The binder covers a largely helical surface on an AraC family helix-turn-helix regulatory protein from Bacteroidales. Helices near the target's C-terminus offer a mix of hydrophobic and charged side chains, and its N-terminal tail adds a further contact site. The binder is an antibody Fv. Every structure and binding effect described here is calculated, and none has been measured.

Target sequence: MSSTAYSSTNSTVESNEPVSKVYTYLFNHYKEKITLREIADYVKQNPSALCRYFRQRTDKSIFQCLAEIRVEHACKLLSYSNLSVSQIAYESGYGNVPYFIKQFESVTQHTPKEYRNQIENIK

Starting design: VH: QVQLVQSGAEVKKPGSSVKVSCKASGYIFSSPPIHWVRQAPGQGLEWMGVINKGEGGADYNQRFKGRVTITADESTSTAYMELSSLRSEDTAVYYCARLGFIYLYLDYWGQGTLVTVSS VL: DIVMTQTPLSLSVTPGQPASISCRSSRSLVTKGGTNYLHWYLQKPGQSPQLLIYKVSNLYIGVPDRFSGSGSGTDFTLKISRVEAEDVGVYYCSQTNINSATFGQGTKLEIK

In silico complex, binder last:
């Protein structure tokens, strides 16, 4: 295991089965529209209970994690392609370009255009 | 959940080549850049190169004078680093590490592969 | 090429006392967008490096809040407010991106 934990407790992996299932669902479906009900059905838990459990275990909401997954994919596309910001939004699972830009800024502290320019300037 | 697992330690003779593998497992985005970094005994970290999916595919530290080749096999989620014309000063632990696109940092590192070059 | 220079290269600290490590880059790390992609890694004895601080001042998940980072441009600092035994190892400042990476020489932290 490539550990990122500063202090080696190692107790969290086995107790994360519902969290692991949520991540599995998100990684398989992030390019599509996702509802909480769909995730809860996959994990076989009540939606409200799942949200509380996930936040308690991860300190993030399920949809914050989804945004990070989508934005990571968008960063890959900005780095490796000449696709427009609009095309990248749709390829990353967003149906609304202004919303994508807000989410991207929230996660990266940059607009998609700024991010692409910085990658080009670092080269 | 995310792991980078490297191939085992190797003992090599001067003049030969070594190829180290780095297999990604767990929930990982496809084809992240994989950096290769080595560390000679008692020394600091030395960047060797990176495999990415941009133009050119791979970028190298010129200190290795074309002796290093970095490749990837997407079907097996495995990156490779090959170092040729080995010298005794190439004795080191060789690491692979994944670049996270959001913050451009190396968040997951392999366990390291000791390569010993001796007669 | 960017050169990262760390000072000191070694320090020995009494447990509970603060520690400070400096990193200087040969060129400004600020891109046109105003971002510093300067990170700190810790390599504990016998382990692979692990990410500690990213983008100058952000603690990676699970890193204790006794760690902090600061700086901009060419001058960056990592501080430990109260050193503990688990903090022993070699600290590296670094800039990494999609096509290159650069590391400082490392700063070895030991307990007196």
């Amino acid at each position: 295991m490539s550990s990122t934990a500063y202090s080696s407790t190692n107790s969290t992996v086995e107790s994360n089965e519902p969290v692991s299932k949520v991540y599995t669902y998100l990684f398989n479906h992030y390019k599509e529209k996702i509802t909480l009900r769909e995730i809860a059905d996959y994990v076989k838990q009540n939606p409200s209970a799942l949200c509380r459990y996930f936040r308690q275990r991860t300190d993030k909401s399920i949809f914050q994690c989804l945004a990070e997954i989508r934005v990571e994919h968008a960063c890959k596309l900005l780095s490796y392609s000449n696709l427009s910001v609009s095309q990248i939004a749709y390829e990353s699972g967003y149906g609304n370009v202004p919303y994508f830009i807000k989410q991207f800024e929230s996660v990266t502290q940059h607009t998609p255009k700024e991010y692409r320019n910085q990658i080009e300037n670092i080269k | 959940q995310v792991q980078l697992v490297q191939s085992g330690a190797e003992v090599k003779k001067p003049g030969s080549s070594v190829k180290v593998s780095c297999k990604a497992s767990g929930y990982i985005f496809s084809s992240p850049p994989i950096h290769w970094v080595r560390q000679a005994p008692g020394q600091g970290l030395e960047w060797m190169g990176v495999i990415n999916k941009g133009e050119g595919g791979a970028d190298y530290n010129q200190r290795f004078k074309g002796r290093v080749t970095i490749t990837a096999d997407e079907s097996t989620s495995t990156a490779y680093m090959e170092l040729s014309s080995l010298r005794s000063e190439d004795t080191a632990v060789y690491y692979c590490a994944r670049l996270g696109f959001i913050y451009l940092y190396l968040d997951y590192w392999g366990q390291g592969t000791l390569v010993t070059v001796s007669s | 090429d960017i050169v990262m220079t760390q000072t000191p290269l070694s320090l020995s600290v009494t447990p509970g006392q603060p520690a400070s490590i400096s990193c200087r880059s040969s060129r400004s790390l600020v891109t046109k967008g105003g971002t510093n992609y300067l990170h700190w890694y810790l390599q504990k004895p016998g382990q692979s490096p692990q990410l500690l601080i990213y983008k100058v001042s952000n603690l990676y998940i699970g890193v204790p809040d006794r760690f902090s980072g600061s700086g901009s441009g060419t001058d960056f600092t990592l501080k430990i407010s109260r050193v503990e035994a688990e903090d022993v190892g070699v600290y590296y400042c670094s800039q990494t991106n999609i096509n290159s990476a650069t590391f400082g020489q490392g700063t070895k932290l030991e307990i007196k």

Numbering runs sequentially along each chain and follows no antibody scheme. Binder residues are marked heavy or light, and unmarked residues belong to the target.

At the start, heavy CDR3 lies against Val71, Glu72, Cys75, Lys76, Tyr80, Val107 and Ile119, with heavy CDR1 nearby at Phe27, Tyr30 and Lys76. Light CDR1 and CDR3 cover the stretch from His110 to Lys123, and the light framework surrounds Tyr6. Each design is compared with the current lead, initially this starting design.

## Heavy Gly100Ala

Heavy Gly100, in CDR3, only grazes Glu72. Changing it to alanine is predicted to be neutral, and the lead is unchanged. The alanine makes equally little contact with Glu72, so the methyl group seems to fit without finding anything useful to do.

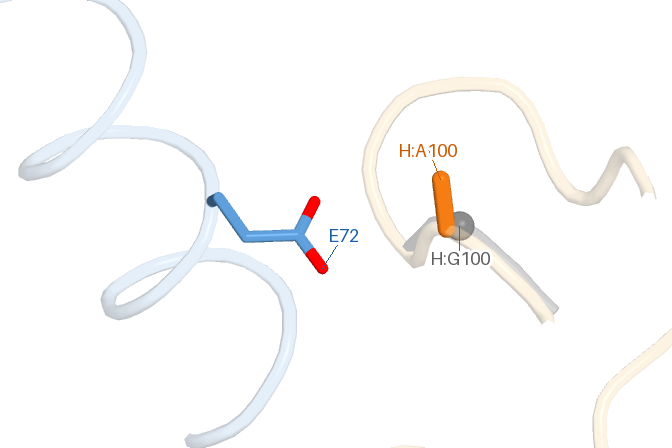
Heavy Gly100Ala beside Glu72, with the old side chain in gray, the new one in orange and target residues in blue. In every panel, a dashed line is a polar contact in that particular model; only those that persist from model to model count as bonds in the text.

## Heavy Leu104Phe

This mutation puts an aromatic ring in place of heavy Leu104, a CDR3 residue resting on Ile119. It is expected to hurt binding and is dropped. The phenylalanine keeps Ile119 and also reaches Ile122, so the contacts alone do not explain the result. A rigid ring may fit between these branched side chains less comfortably than leucine does.

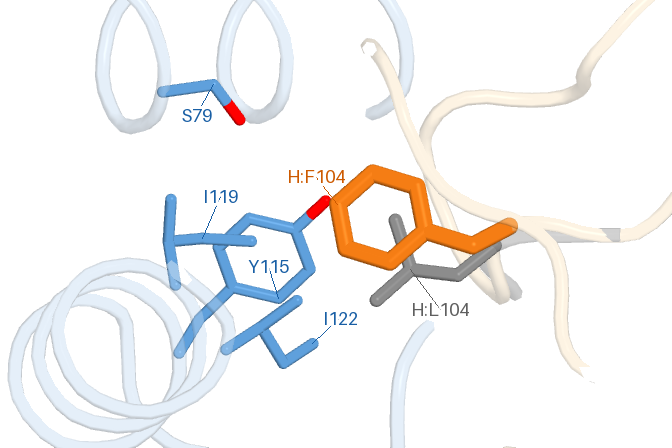
Heavy Leu104Phe with Ser79, Tyr115, Ile119 and Ile122.

## Light Gly33Tyr

Light Gly33, in CDR1, has only marginal contact with His110 and Gln118. Tyrosine here is predicted to be beneficial, and this design becomes the current lead.

The new side chain packs against Glu114 and Asn117 and hydrogen-bonds to Asn117. Elsewhere, heavy Ile102 gains contact with Thr108, while light Thr31 loses its packing on Gln118. Tyrosine probably suits this polar helix face because it offers both a broad ring and a hydrogen-bonding group where glycine left the surface uncovered.

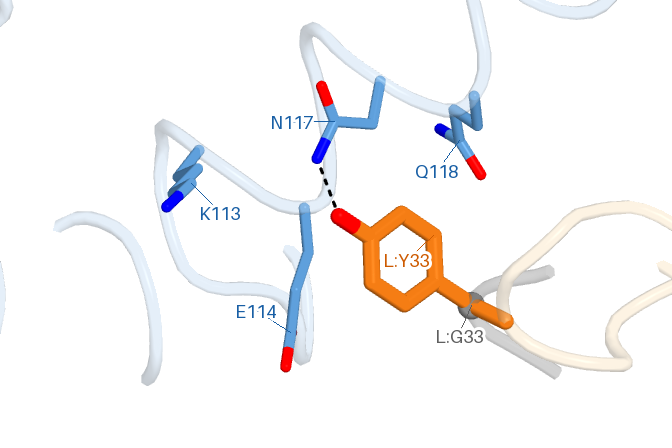
Light Gly33Tyr with Lys113, Glu114, Asn117 and Gln118.

## Heavy Phe101Leu

In the current lead, heavy Phe101 of CDR3 lies against Glu72, Cys75, Lys76 and Tyr80, and its backbone hydrogen-bonds to Tyr115. The change to leucine is expected to help, and it joins light Tyr33 in the new lead.

Leucine packs on Cys75 and Lys76, and its backbone bonds to both Glu72 and Tyr115. Around it, the heavy Ser31 backbone gains a hydrogen bond to Lys76, heavy Pro33 meets Tyr80, and light Thr31 bonds to Gln118. A smaller side chain that is still hydrophobic may let the neighboring loops settle more closely.

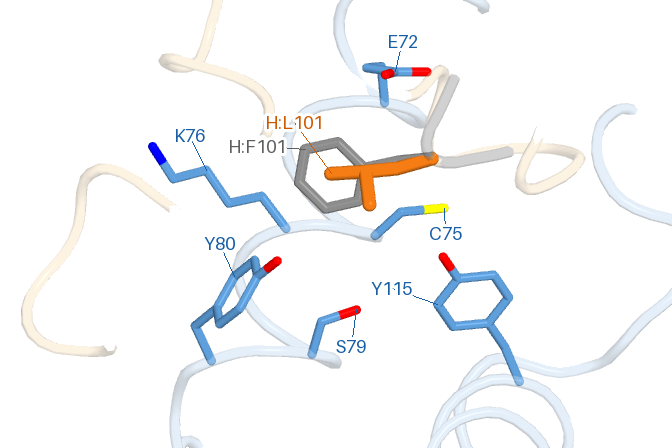
Heavy Phe101Leu with Glu72, Cys75, Lys76, Ser79, Tyr80 and Tyr115.

## Light Tyr60Ser

Light Tyr60, in CDR2, brushes Ser2 and Ser3 of the target's tail. Replacing it with serine is predicted to be harmless but no improvement, so the lead keeps tyrosine.

The serine contacts Thr4. Heavy Asp107 gains a backbone hydrogen bond with Ser3 but sits near the like charge of Glu72, and heavy Tyr108 meets Met1. Hydrogen bonds from light Lys44 to the Tyr6 backbone and from light Glu86 to Ser7 disappear. The tail appears to trade one set of contacts for a comparable one.

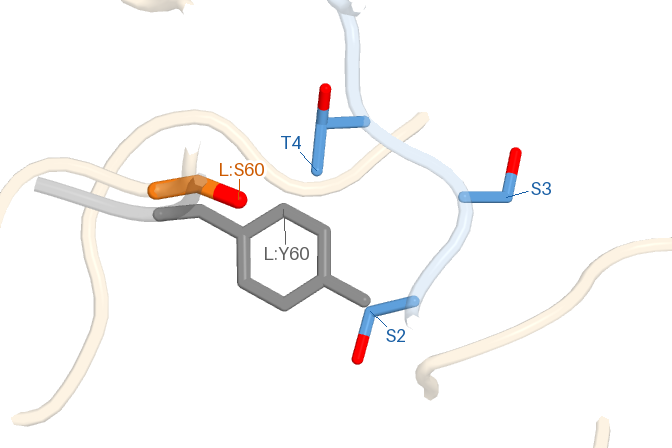
Light Tyr60Ser with Ser2, Ser3 and Thr4.

## Heavy Ser30Thr

Heavy Ser30, in CDR1, hydrogen-bonds to Lys76 through its backbone. With threonine in its place, the predicted effect is neutral and the lead stands. Threonine only skims Tyr30, His73 and Lys76, and the backbone bond is no longer seen. That bond therefore seems dispensable on its own.

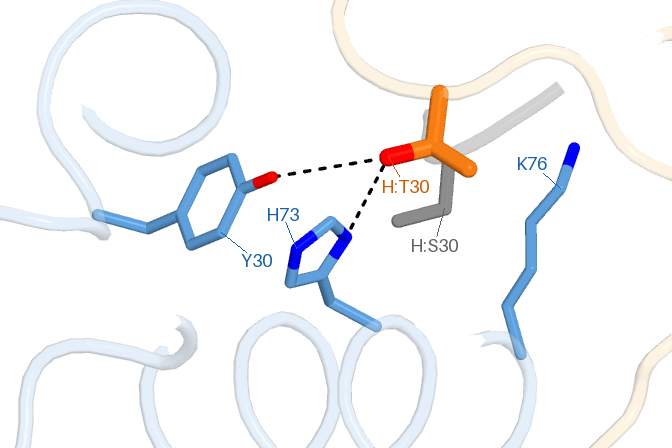
Heavy Ser30Thr with Tyr30, His73 and Lys76.

## Heavy Ser30Arg

The same serine, with its backbone bond to Lys76, now becomes arginine. This is predicted to be strongly deleterious and is not kept.

Arginine finds no stable partner on the target, and the binder shifts position. Heavy Ile102 picks up Glu68, while light Thr31 loses Ile122 and light Glu86 loses its bond to Ser7. Since threonine gave up the backbone bond without penalty, the likelier cause is arginine's bulk or its positive charge near Lys76.

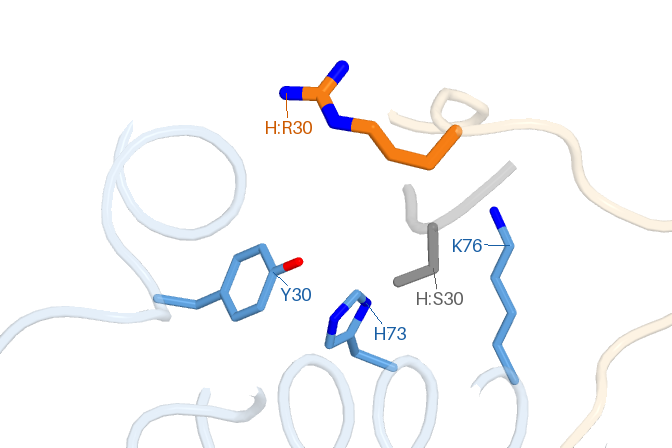
Heavy Ser30Arg with Tyr30, His73 and Lys76.

## Heavy Asn52Arg

Heavy Asn52, in CDR2, sits against Tyr80. An arginine here is expected to hurt binding badly, so asparagine stays.

The arginine still packs on Tyr80, and light Tyr37 gains a hydrogen bond to His110. However, the backbones of heavy Ser30 and heavy Ser31 both let go of Lys76, and light Thr31 loses its bond to Gln118. The long cationic side chain may disturb the way the adjacent loop approaches Lys76.

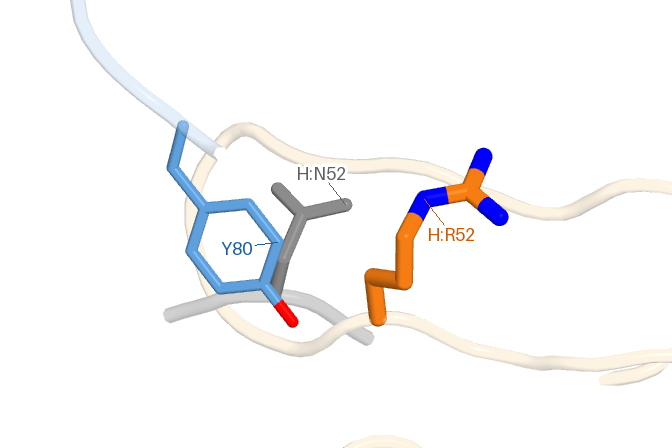
Heavy Asn52Arg with Tyr80.

## Heavy Ser31Asp/Pro32Thr

Two neighbors in heavy CDR1 change together. Heavy Ser31 has a backbone hydrogen bond to Lys76, while heavy Pro32 has no consistent target contact. The pair is predicted to be helpful, and both mutations enter the current lead.

Heavy Asp31 forms a salt bridge with Lys76, hydrogen-bonds to His73 and packs against both. Heavy Thr32 lies on Glu72. Heavy Ile28 now meets Phe27 and Tyr30, and light Lys55 bonds to Gln109. In exchange, heavy Tyr27 leaves Phe27, heavy Pro33 leaves Tyr80 and light Ile98 leaves Ser79.

A carboxylate complements the lysine and histidine, and removing proline may free the loop to reach them. This design cannot divide the credit between the two mutations.

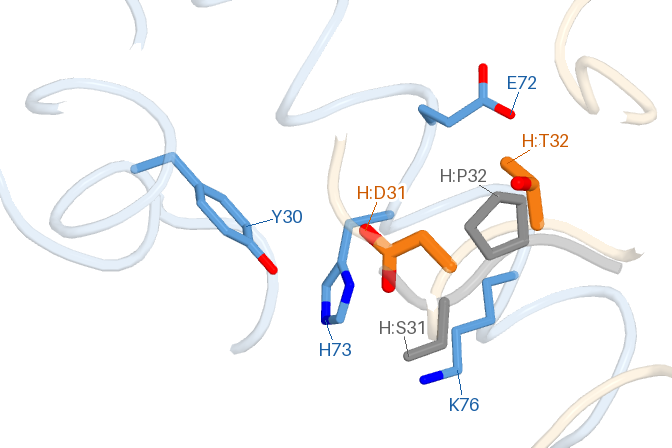
Heavy Ser31Asp/Pro32Thr with Tyr30, Glu72, His73 and Lys76.

## Heavy Ser30Asn

In the updated loop, heavy Ser30 still bonds to Lys76 through its backbone. Asparagine is predicted to be neutral, leaving the lead as it is. The backbone bond persists and the amide adds no contact. Together with the threonine and arginine results, this suggests that the position accepts modest, uncharged polar residues.

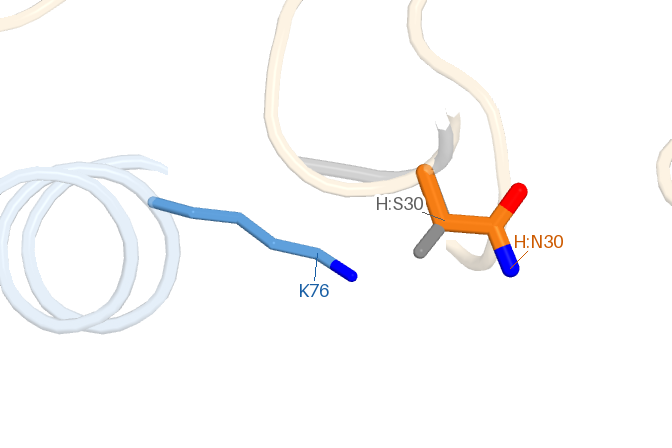
Heavy Ser30Asn with Lys76.

## Light Asn97Leu

Light Asn97, in CDR3, packs on Ile122 and hydrogen-bonds to the backbones of Ile119 and Ile122. Swapping it for leucine is expected neither to help nor to hurt, and the lead retains asparagine. Leucine keeps the packing but cannot make those bonds. Hydrophobic contact with Ile122 may offset their loss.

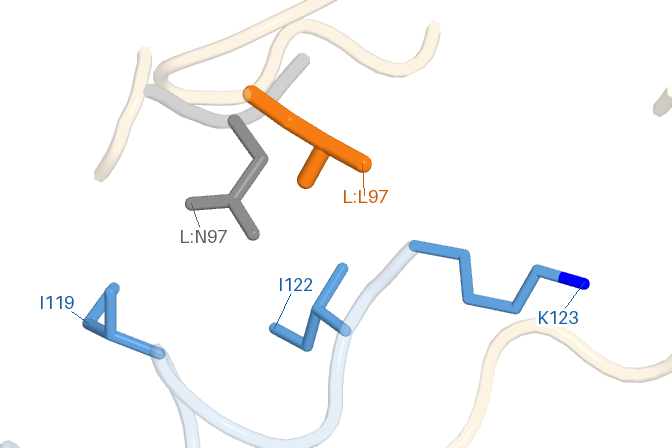
Light Asn97Leu with Ile119, Ile122 and Lys123.

## Light Ile98Val

Next along CDR3, light Ile98 touches Tyr80 and Ile119. Shortening it to valine is predicted to be harmless, with no gain to carry forward. Valine reaches the same residues, and heavy Tyr108 picks up Thr4. The extra carbon of isoleucine apparently contributes little.

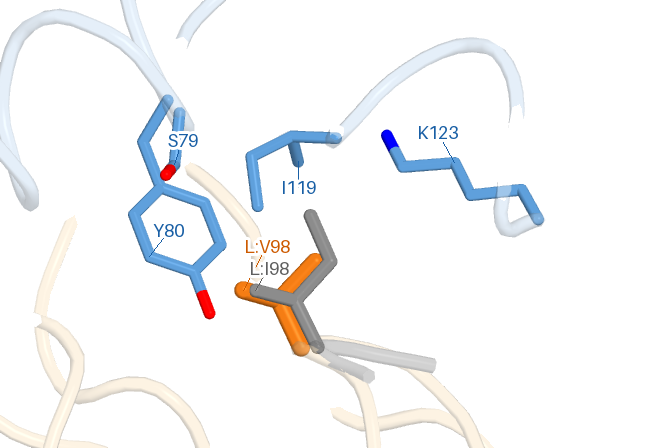
Light Ile98Val with Ser79, Tyr80, Ile119 and Lys123.

## Heavy Asp31Ser with light Asn97Arg

This design changes both chains. Heavy Asp31 holds the salt bridge to Lys76 and the hydrogen bond to His73, while light Asn97 packs on Ile122 and bonds to the Ile119 and Ile122 backbones. The combination is predicted to be harmful, and neither mutation is adopted.

Heavy Ser31 is left with only faint contact to Lys76. Light Arg97 packs on Ile122 without the hydrogen bonds. Light Thr35 gains a bond to Gln118, and light Thr31 loses Ile122. Because leucine at light position 97 shed the same bonds at no predicted cost, losing the aspartate is a plausible cause. The arginine could also contribute, as it is never tested alone.

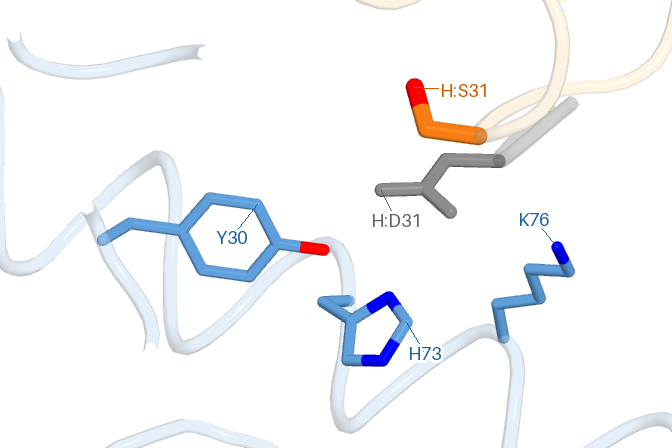
Heavy Asp31Ser with Tyr30, His73 and Lys76.

## Heavy Leu101Thr

Heavy Leu101 packs on Cys75 and Lys76, with backbone hydrogen bonds to Glu72 and Tyr115. Mutation to threonine is predicted to be highly deleterious, and the lead keeps leucine.

Threonine hydrogen-bonds to the Glu72 backbone and preserves the bond to Tyr115, but the packing on Cys75 and Lys76 is gone. Heavy Asp31 also loses its salt bridge and packing with Lys76, and light Lys55 loses Gln109, although light Ile98 regains Ser79. Leucine and phenylalanine both cover this patch, whereas threonine is probably too short and polar. That cover may also help position Lys76 for the aspartate.

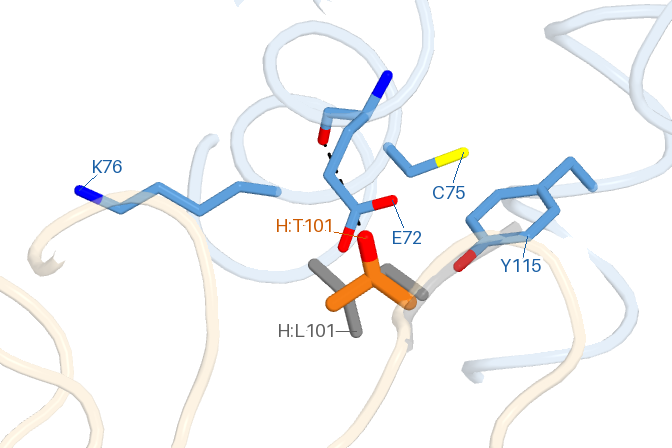
Heavy Leu101Thr with Glu72, Cys75, Lys76 and Tyr115.

## The final design and the target's preferences

The best design combines light Gly33Tyr with heavy Ser31Asp/Pro32Thr/Phe101Leu. It is predicted to bind far better than the starting design, and its interface is modelled with confidence.

Final design: VH: QVQLVQSGAEVKKPGSSVKVSCKASGYIFSDTPIHWVRQAPGQGLEWMGVINKGEGGADYNQRFKGRVTITADESTSTAYMELSSLRSEDTAVYYCARLGLIYLYLDYWGQGTLVTVSS VL: DIVMTQTPLSLSVTPGQPASISCRSSRSLVTKYGTNYLHWYLQKPGQSPQLLIYKVSNLYIGVPDRFSGSGSGTDFTLKISRVEAEDVGVYYCSQTNINSATFGQGTKLEIK

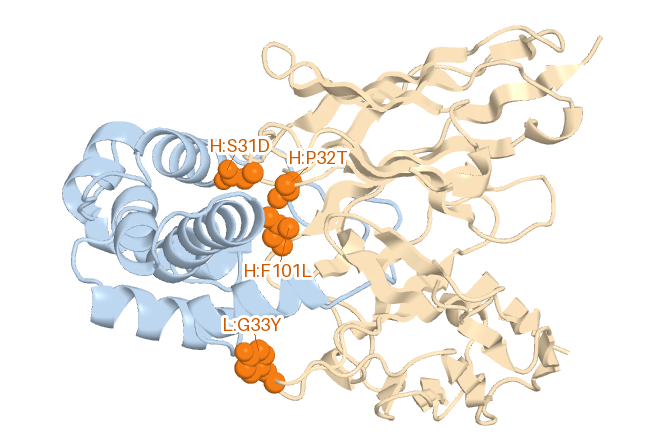
The whole final complex, with the target in pale blue, the binder in pale orange and the side chains that differ from the start as orange spheres.

The predictions favor a medium-sized hydrophobic residue at heavy position 101, with leucine covering Cys75 and Lys76 while its backbone bonds to Glu72 and Tyr115. Beside it they favor heavy Asp31 and heavy Thr32 as a pair, facing Glu72, His73 and Lys76. On the Glu114 and Asn117 face, they favor tyrosine at light position 33, which can both pack and hydrogen-bond.

Heavy Ile102 against Val71 and Val107, heavy Tyr103 bonded to the Val107 backbone, and the light framework around Tyr6 also carry the modelled interface, though none was varied. Heavy position 100 and light positions 60, 97 and 98 tolerate the uncharged substitutions tried, without predicted gain.

The predictions argue against arginine at heavy positions 30 and 52, a short polar residue at heavy 101, and phenylalanine in place of leucine at heavy 104. Above all, they favor keeping Lys76 flanked by hydrophobic packing and an acidic partner, with no added bulky positive side chain nearby.